A histidine at the end of a helix, exposed on a loop, is the landmark of this site. Two framework side chains of the starting nanobody close over it, while its three binding loops (CDRs) spread across the neighboring helices and loops. The target is an HTH cro/C1-type domain-containing protein from Lacticaseibacillus, and the sequence shown may be one domain of it. Proteins with this fold commonly bind DNA.

Every complex described here is a computed model, and every binding outcome is a prediction drawn from such models, not a measurement.

Target sequence: MARNPETPQDRENKAIIKQRLNRLLLANHTTQAKLSDDTHIPRSTLTGYFKGTTTPNATNVAKLASFFGVNKGAIDPRYVQTGTTAVDLADDQPAVQYQGQPLSRAELQLVRRVLEKARQ
Starting nanobody sequence: QVQLVESGGGLVQAGGSLRLSCAASGFNSEPYNFHWYRQAPGKEREWVAAIGRNDHYTHYADSVKGRFTISRDNAKNTVYLQMNSLKPEDTAVYYCNVKEFLPFGYILEYWGQGTQVTVSS

Predicted starting complex, target first:
């Protein structure tokens, strides 16, 4: 029996979550074993998130966000608050271009730092 | 502007204790985990310990487990590193570090100036 086909949005969300969790793990000098022990999320469940085969439920997103000291939207794009049609440059992957090109990660980081400084 | 200021370093005899502080200022509403790193002369900077926003998430490098304790006082926005049973190999400049996670997975790091710890034999 064929399994349900993955939608483009499903694939994109899984990839984003996988990338962010792997970066968070490295930046916090920890392991999936330590993460499992401290969050009480089973190792097999975390493996799915870190390999990009499954997405976390609401409870597990909250546990991961608390462990890593970040907002839920920093892990899972489904939790980004976009209550308007306006693009928020603080979003993880804002749909913005400059001269027909999407902003690179470095360019977006630079823009955000300029905005932060200007708002002080 | 984000600032991290370490203090509490000094000269101590082997087996002694020292408590480092990291005072943080200029952080917005973002939740942050704090890290201690250290760098001995001629060596790469080495991670020492981390503490989560609500302090029940702590972990340590194997070389310091059981001897060092990281803690925080959220009212003072200050992180501490209690270092017991100090050894000459603990001699290093100790740095406080915060990581901010930006969209697209970028990590912005903030570092203090460091505080010198010297453990004599």
């Amino acid at each position: 029996m064929a399994r349900n086909p993955e939608t483009p949005q499903d694939r994109e969300n899984k990839a984003i979550i996988k990338q962010r969790l792997n970066r968070l793990l490295l930046a916090n000098h920890t392991t999936q074993a330590k993460l499992s022990d401290d969050t009480h999320i089973p190792r097999s469940t975390l493996t799915g998130y870190f390999k990009g085969t499954t997405t976390p439920n609401a409870t597990n997103v909250a546990k991961l966000a608390s462990f890593f000291g970040v907002n839920k939207g920093a892990i899972d794009p489904r939790y980004v608050q976009t209550g308007t049609t306006a693009v928020d440059l603080a979003d993880d992957q804002p749909a913005v271009q400059y001269q027909g090109q999407p902003l690179s990660r470095a360019e977006l980081q630079l823009v955000r730092r300029v905005l932060e400084k200007a708002r002080q | 502007q984000v600032q991290l200021v370490e203090s509490g370093g000094g000269l101590v005899q082997a087996g002694g204790s020292l408590r480092l502080s990291c005072a943080a200022s200029g952080f917005n509403s973002e939740p942050y985990n704090f890290h201690w790193y250290r760098q001995a002369p001629g060596k790469e900077r080495e991670w020492v310990a981390a503490i989560g926003r609500n302090d029940h998430y702590t972990h340590y490098a194997d070389s310091v487990k059981g001897r060092f304790t990281i803690s925080r006082d959220n009212a003072k926005n200050t992180v501490y590193l209690q270092m017991n049973s100090l050894k000459p190999e603990d001699t290093a400049v100790y740095y406080c570090n915060v990581k901010e996670f930006l969209p697209f997975g970028y990590i912005l790091e903030y570092w203090g100036q460091g505080t010198q710890v010297t453990v004599s034999s």

Residues are numbered sequentially along each chain, not by an antibody scheme. The histidine is target H29, held by binder Y37 and W47. In CDR1, binder N33 hydrogen-bonds to target N28 and to the backbone of F67 and F68, beside H35, which packs against N28. In CDR2, Y57 lies on D38, S66 and F67, and H59 reaches the backbone of N28. In CDR3, F101 sits among L24, A27 and V70. Each variant below is compared with the best design so far, which at first is this one.

## Variant 1: N54→S, Y57→M, F101→R

Two swaps fall in CDR2 and one in CDR3. Binder N54 has no steady contact with the target, Y57 packs against D38, S66 and F67, and F101 fills the greasy patch formed by L24, A27 and V70. Predicted affinity falls sharply, and the starting design is kept. The model finds no reliable placement for this variant, so no new contacts can be read. A charged arginine probably suits that nonpolar patch poorly, but the three swaps cannot be separated.

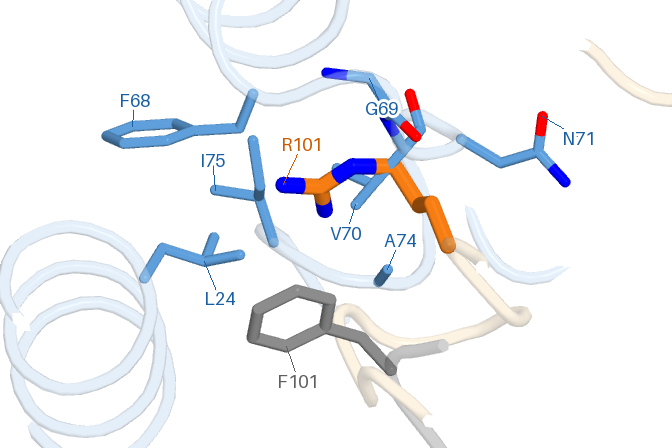
F101→R, with the variant laid onto the earlier design's pose: old side chain gray, new one orange, and target residues including L24, G69 and V70 blue. The close-ups each come from a single predicted structure, whose polar contacts are dashed; the discussion ignores those that don't recur across predictions.

## Variant 2: P103→D

Binder P103, in CDR3, rests against target D92. Replacing it with aspartate leaves predicted affinity about where it was, so the starting design stays in place. The binder shifts, and D103 now packs against G73 and V80 while hydrogen-bonding to the backbone of A74. The polar side chain gains a partner that proline could not offer, though the prediction shows no net benefit here.

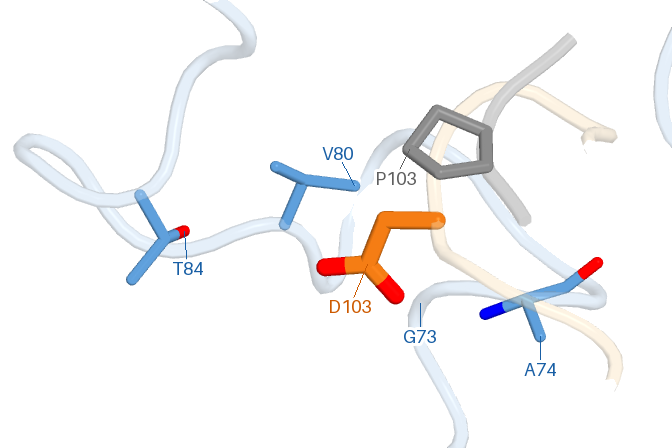
P103→D beside target G73, A74 and V80, with the old binder laid onto the new pose.

## Variant 3: P31→Y, N33→D, F101→W

Two CDR1 swaps join one in CDR3. Binder P31 packs against G69 and V70, N33 makes its hydrogen bonds to N28 and to the backbone of F67 and F68, and F101 occupies the L24, A27 and V70 patch. Predicted affinity drops by a large margin, and the starting design remains the best so far. Again the modeled pose is too uncertain to interpret. Aspartate has lost the amide's ability to donate hydrogen bonds, which may hurt at position 33, but either bulkier aromatic could also contribute.

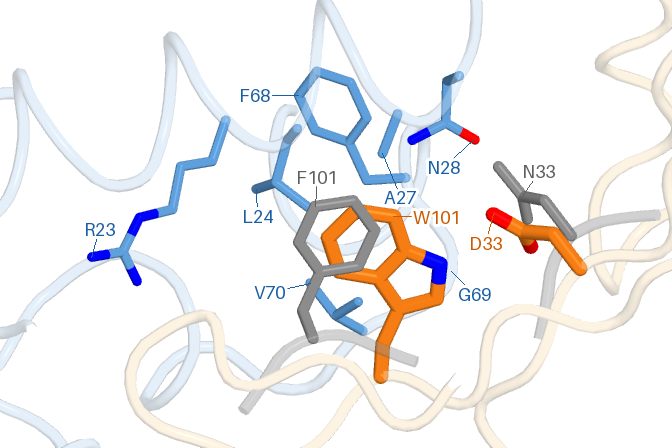
N33→D and F101→W near target N28, F68, L24 and V70.

## Variant 4: Y57→W

This single CDR2 swap replaces the tyrosine that packs against D38, S66 and F67. Predicted affinity falls, and the variant is set aside. W57 keeps its packing on F67 and hydrogen-bonds to that residue's backbone, but its contacts with D38 and S66 disappear. The binder also shifts, and Y37 no longer packs against H29. Those losses may outweigh the gain in this setting.

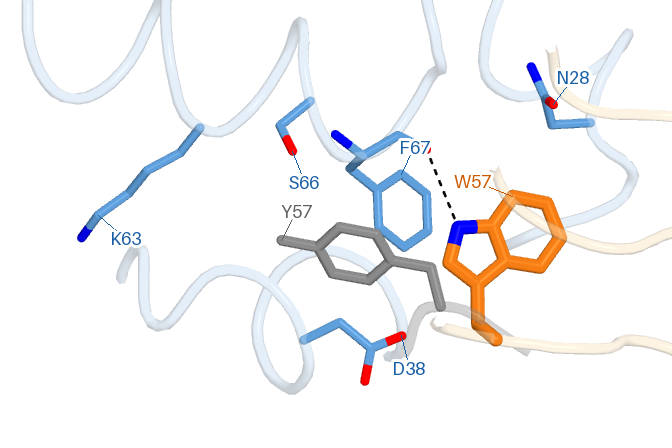
Y57→W near target D38, S66 and F67.

## Variant 5: E100→L

Binder E100 is a CDR3 residue with no steady target contact. Swapping its charge for a greasy side chain leaves predicted affinity essentially level, and the starting design carries on. L100 finds no steady contact either, even though the pose moves. A position that touches little has little to lose, which probably explains the flat result.

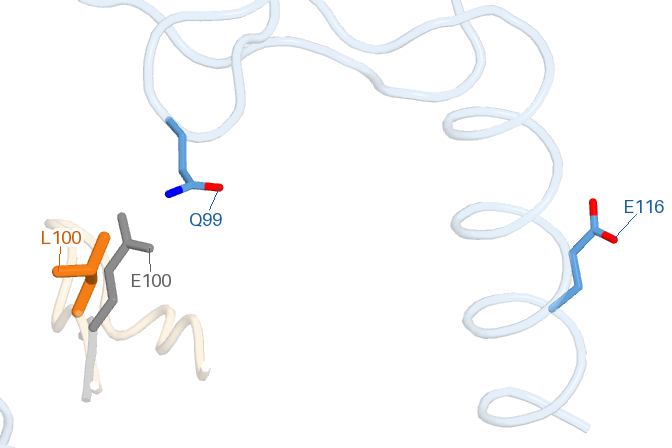
E100→L, with target Q99 and E116 the nearest residues drawn.

## Variant 6: Y57→L

Position 57 in CDR2 is changed again, this time from the starting tyrosine on D38, S66 and F67 to a leucine. Predicted affinity barely moves, so the starting design is retained. L57 keeps only its packing against D38 after a shift in pose. The contacts alone do not explain why losing the aromatic ring costs so little.

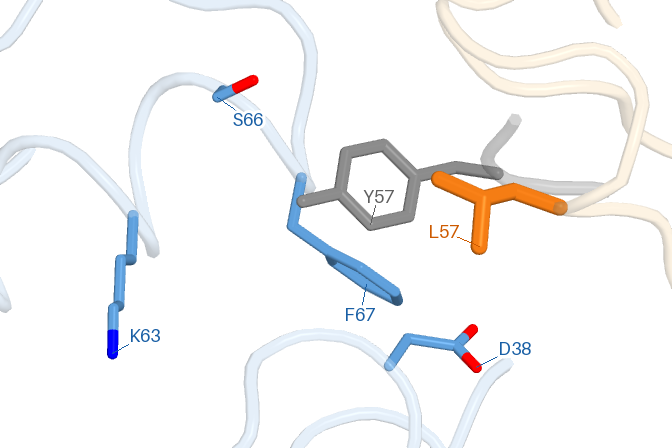
Y57→L near target D38, S66 and F67.

## Variant 7: L108→P

Binder L108 lies late in CDR3 and only grazes target Q109. With proline there, predicted affinity falls, and the swap is not carried forward. P108 has no steady contact, the binder shifts, and N33 loses its hydrogen bond to the backbone of F67. Since the old leucine touched so little, the cost is more likely indirect: proline is rigid and may disturb the loop.

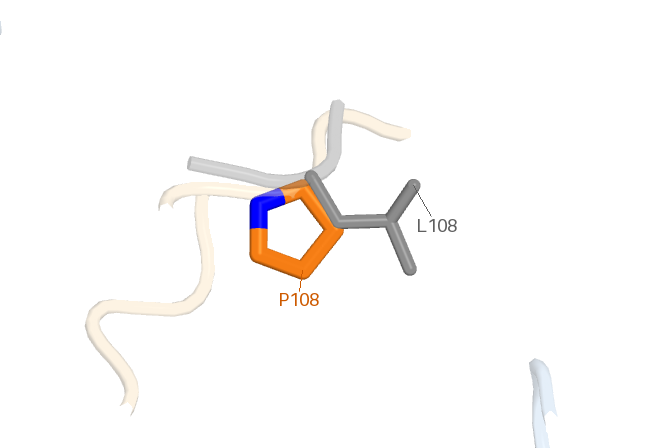
L108→P, with the old binder laid onto the new pose and no target residue near enough to draw.

## Variant 8: R53→K, Y57→F, E100→W

Two CDR2 swaps are paired with one in CDR3. R53 lightly touches S66, Y57 packs against D38, S66 and F67, and E100 has no steady contact. Predicted affinity is much the same, and the starting design holds its place. F57 keeps all three of tyrosine's packing partners, while K53 and W100 settle on nothing. In the shifted pose H35 gains a hydrogen bond to N28. The aromatic ring, rather than tyrosine's hydroxyl, probably supplies most of the packing at 57.

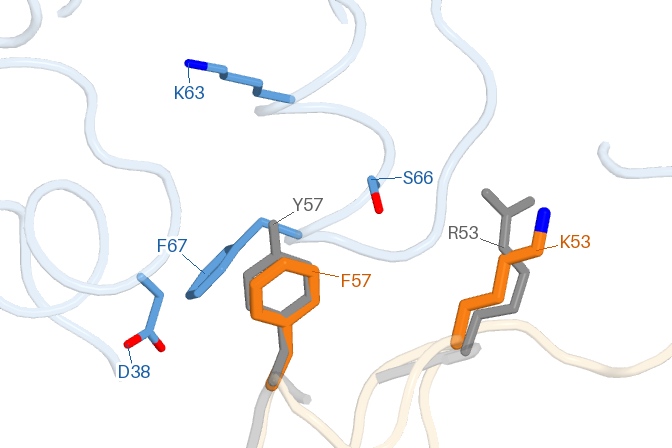
R53→K and Y57→F near target D38, S66 and F67.

## Variant 9: P31→S, F101→V, P103→K

One swap is in CDR1 and two are in CDR3. P31 packs against G69 and V70, F101 against L24, A27 and V70, and P103 against D92. Predicted affinity declines, leaving the starting design in front. S31 just reaches N71, V101 retains only V70, and K103 has no steady contact. N33 also loses its hydrogen bond to the F67 backbone. Valine is smaller than phenylalanine and probably fills the patch less well, but the blame cannot be assigned to one swap.

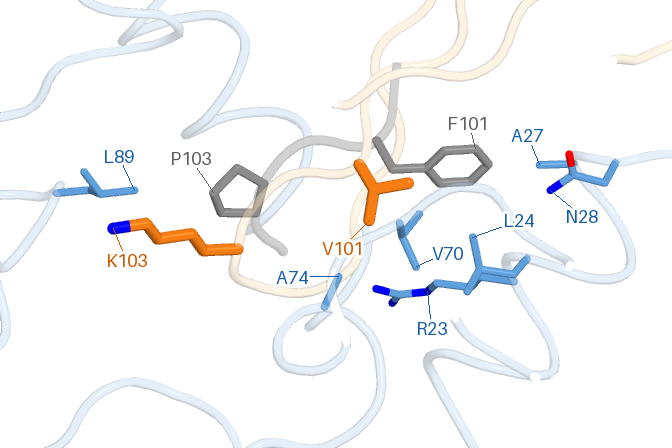
F101→V and P103→K, with target L24, A27 and V70 among the residues drawn.

## Variant 10: I107→E

Binder I107, in CDR3, makes only slight contact with target R23 and A27. Changing it to glutamate makes predicted affinity rise, and this variant becomes the best design so far. E107 packs against R23 and forms a salt bridge with it. As the pose shifts, P103 packs on G73 and F104 on V80, while the backbone hydrogen bond from G105 to R23 is lost. Opposite charges meeting is the likeliest reason for the gain.

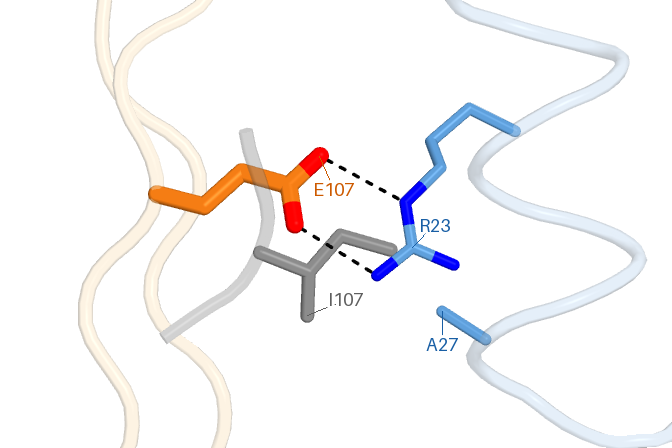
I107→E beside target R23 and A27.

## Variant 11: E30→S, P31→N, Y57→W

These swaps are made on the design carrying E107, in which the binder sits a little differently. E30 grazes N71, P31 has no steady contact, and Y57 packs against D38 and F67 while hydrogen-bonding to the backbone of D38. Predicted affinity rises again, and all three swaps are carried forward. W57 packs on F67 and hydrogen-bonds to its backbone, the backbone of N31 hydrogen-bonds to target R105, and S30 touches nothing steadily. Elsewhere, R53 gains a hydrogen bond to the backbone of A65. Tryptophan lowered the prediction when tried alone on the starting design, so its value may depend on the surrounding pose; the credit here stays shared.

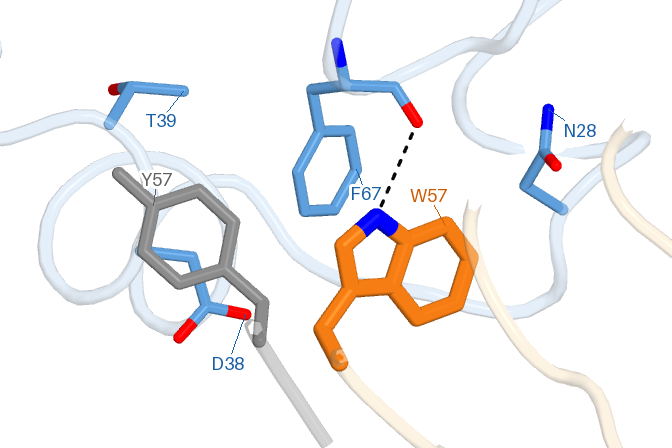
Y57→W near target D38 and F67.

## Variant 12: F34→M, R53→A, F104→T

One swap falls in each CDR. F34 has no steady contact. R53 packs on G69 and hydrogen-bonds to the backbone of A65 and V70, though it sits near the like charge of target R105. F104 packs on V80. Predicted affinity hardly changes, and the best design so far is still variant 11. A53 grazes S66 and G69, and T104 grazes R20. Relief from the nearby R105 may offset some of arginine's lost contacts, but the swaps are not separated.

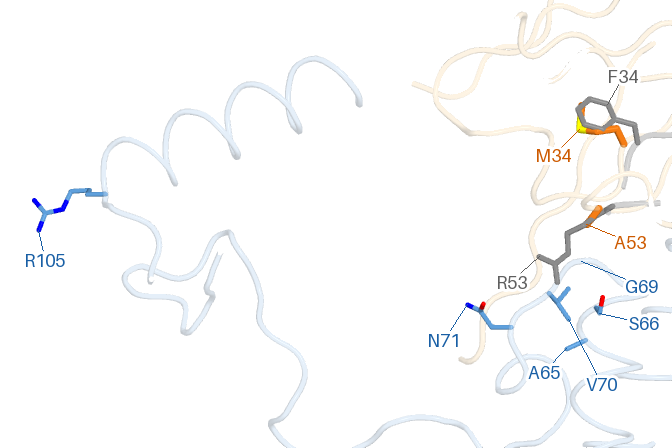
F34→M and R53→A, with target A65, G69, V70 and R105 among the residues drawn.

## Variant 13: L102→H, W57→S, G105→K

W57, in CDR2, packs on F67 and bonds to its backbone. In CDR3, L102 packs against P102 and S104 of the target, and G105 brushes R20. Predicted affinity plunges, and variant 11 is kept. No dependable pose emerges. Serine cannot replace tryptophan's broad aromatic surface, and a lysine near R20 and R23 risks charge repulsion; either could contribute.

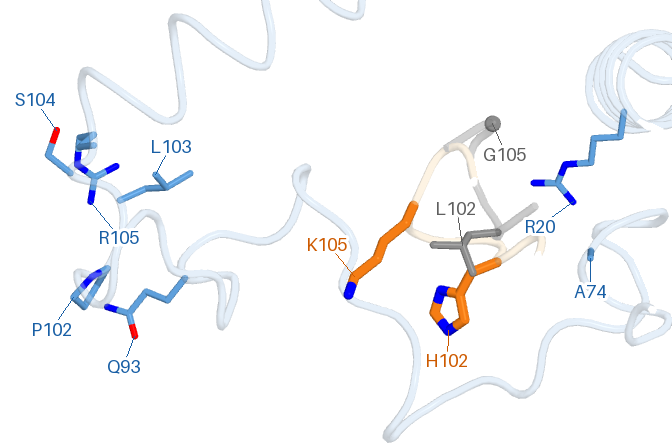
L102→H and G105→K, with target R20, P102 and S104 among the residues drawn.

## Variant 14: L102→Y

The same CDR3 leucine, packed against target P102 and S104, is now changed alone. Predicted affinity stays nearly constant, and variant 11 remains the reference. Y102 gives up that packing for light touches on A74, Q93 and L103. Meanwhile V2 and F27 pack on R105, and Y32 hydrogen-bonds to it. These new contacts may compensate for those lost.

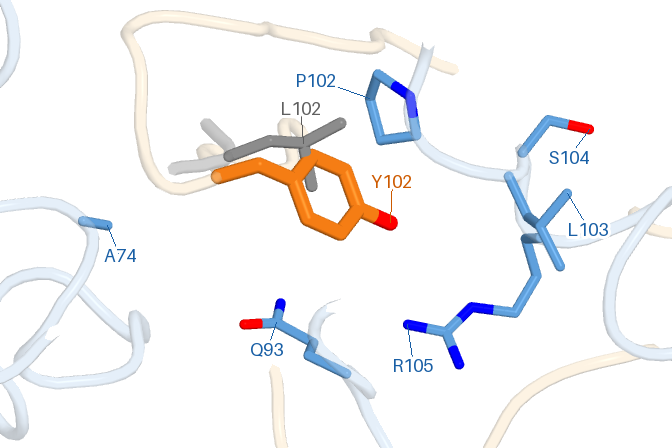
L102→Y, with target A74, Q93, P102 and S104 among the residues drawn.

## Variant 15: R53→S, Y106→L, E107→L

R53 packs on G69 and hydrogen-bonds to the backbone of A65 and V70. In CDR3, Y106 packs on Q101 and P102 and bonds to the backbone of G100, while E107 holds its salt bridge to R23. Predicted affinity falls, and variant 11 is kept. S53 grazes S66 and G69, L106 has no steady contact, and L107 only skims R23. N33 also loses its bond to the F67 backbone. Leucine cannot form a salt bridge, a probable part of the loss, though all three swaps may matter.

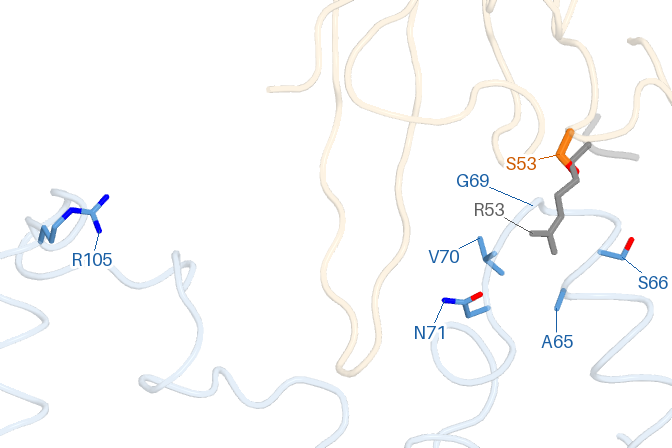
R53→S, with target A65, G69, V70 and R105 among the residues drawn.

## Variant 16: F34→M, K99→I, P103→D

F34, in CDR1, has no steady contact. In CDR3, K99 packs on A27, and P103 packs on G73, V80 and Q93. Predicted affinity rises, and this variant replaces variant 11 as the best design so far. D103 packs on G73 and V80 and hydrogen-bonds to the backbone of A74; I99 grazes R23 and A27, and M34 still touches nothing steadily. Removing a positive charge near R23 may help, as may the new hydrogen bond, but the swaps are not isolated.

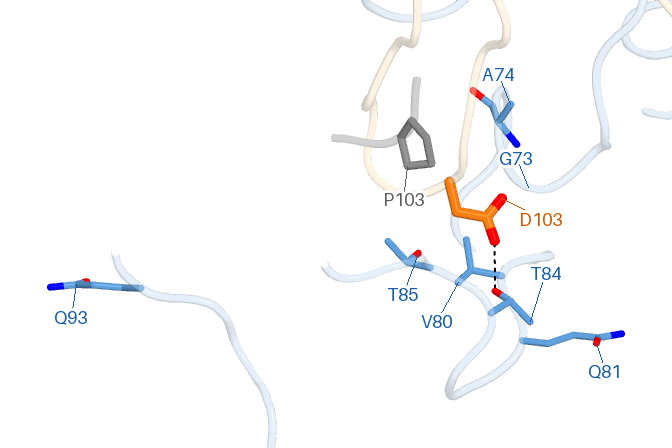
P103→D, with target G73, A74, V80 and Q93 among the residues drawn.

## Final design

Variant 16 is the best design overall. Its predicted affinity is far above that of the starting nanobody, and its modeled interface is confident.

Final nanobody sequence: QVQLVESGGGLVQAGGSLRLSCAASGFNSSNYNMHWYRQAPGKEREWVAAIGRNDHWTHYADSVKGRFTISRDNAKNTVYLQMNSLKPEDTAVYYCNVIEFLDFGYELEYWGQGTQVTVSS

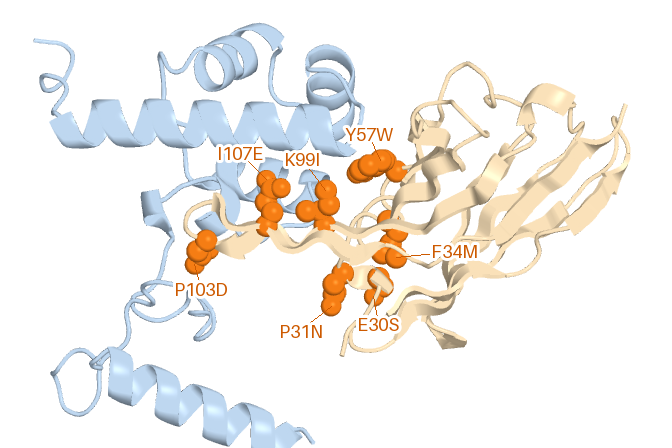
The whole final complex, target pale blue and binder pale orange, with side chains that differ from the start shown as orange spheres.

## What this target favors in a binder

The predictions favor a glutamate at position 107 to pair with R23. This is the clearest lesson, because that swap raised predicted affinity on its own. Near this arginine, added positive charge looks unwise.

Position 101 appears to want a phenylalanine against L24, A27 and V70. Arginine, tryptophan and valine all appeared in variants that fell, though always with other swaps. Asparagine at 33 suits N28 and the exposed backbone of F67 and F68; aspartate was tried only in a losing combination. H35, Y37 and W47 frame N28 and H29, and were never changed.

Position 57 tolerates several side chains. Phenylalanine and leucine held level, while tryptophan fell alone but belongs to the final design, so its benefit seems to depend on context. At 103, aspartate can reach the backbone of A74; it was neutral alone and part of a later gain. Positions 100 and 102 look permissive, although histidine at 102 came with a large combined loss. Proline at 108 is best avoided, since it lowered predicted affinity by itself.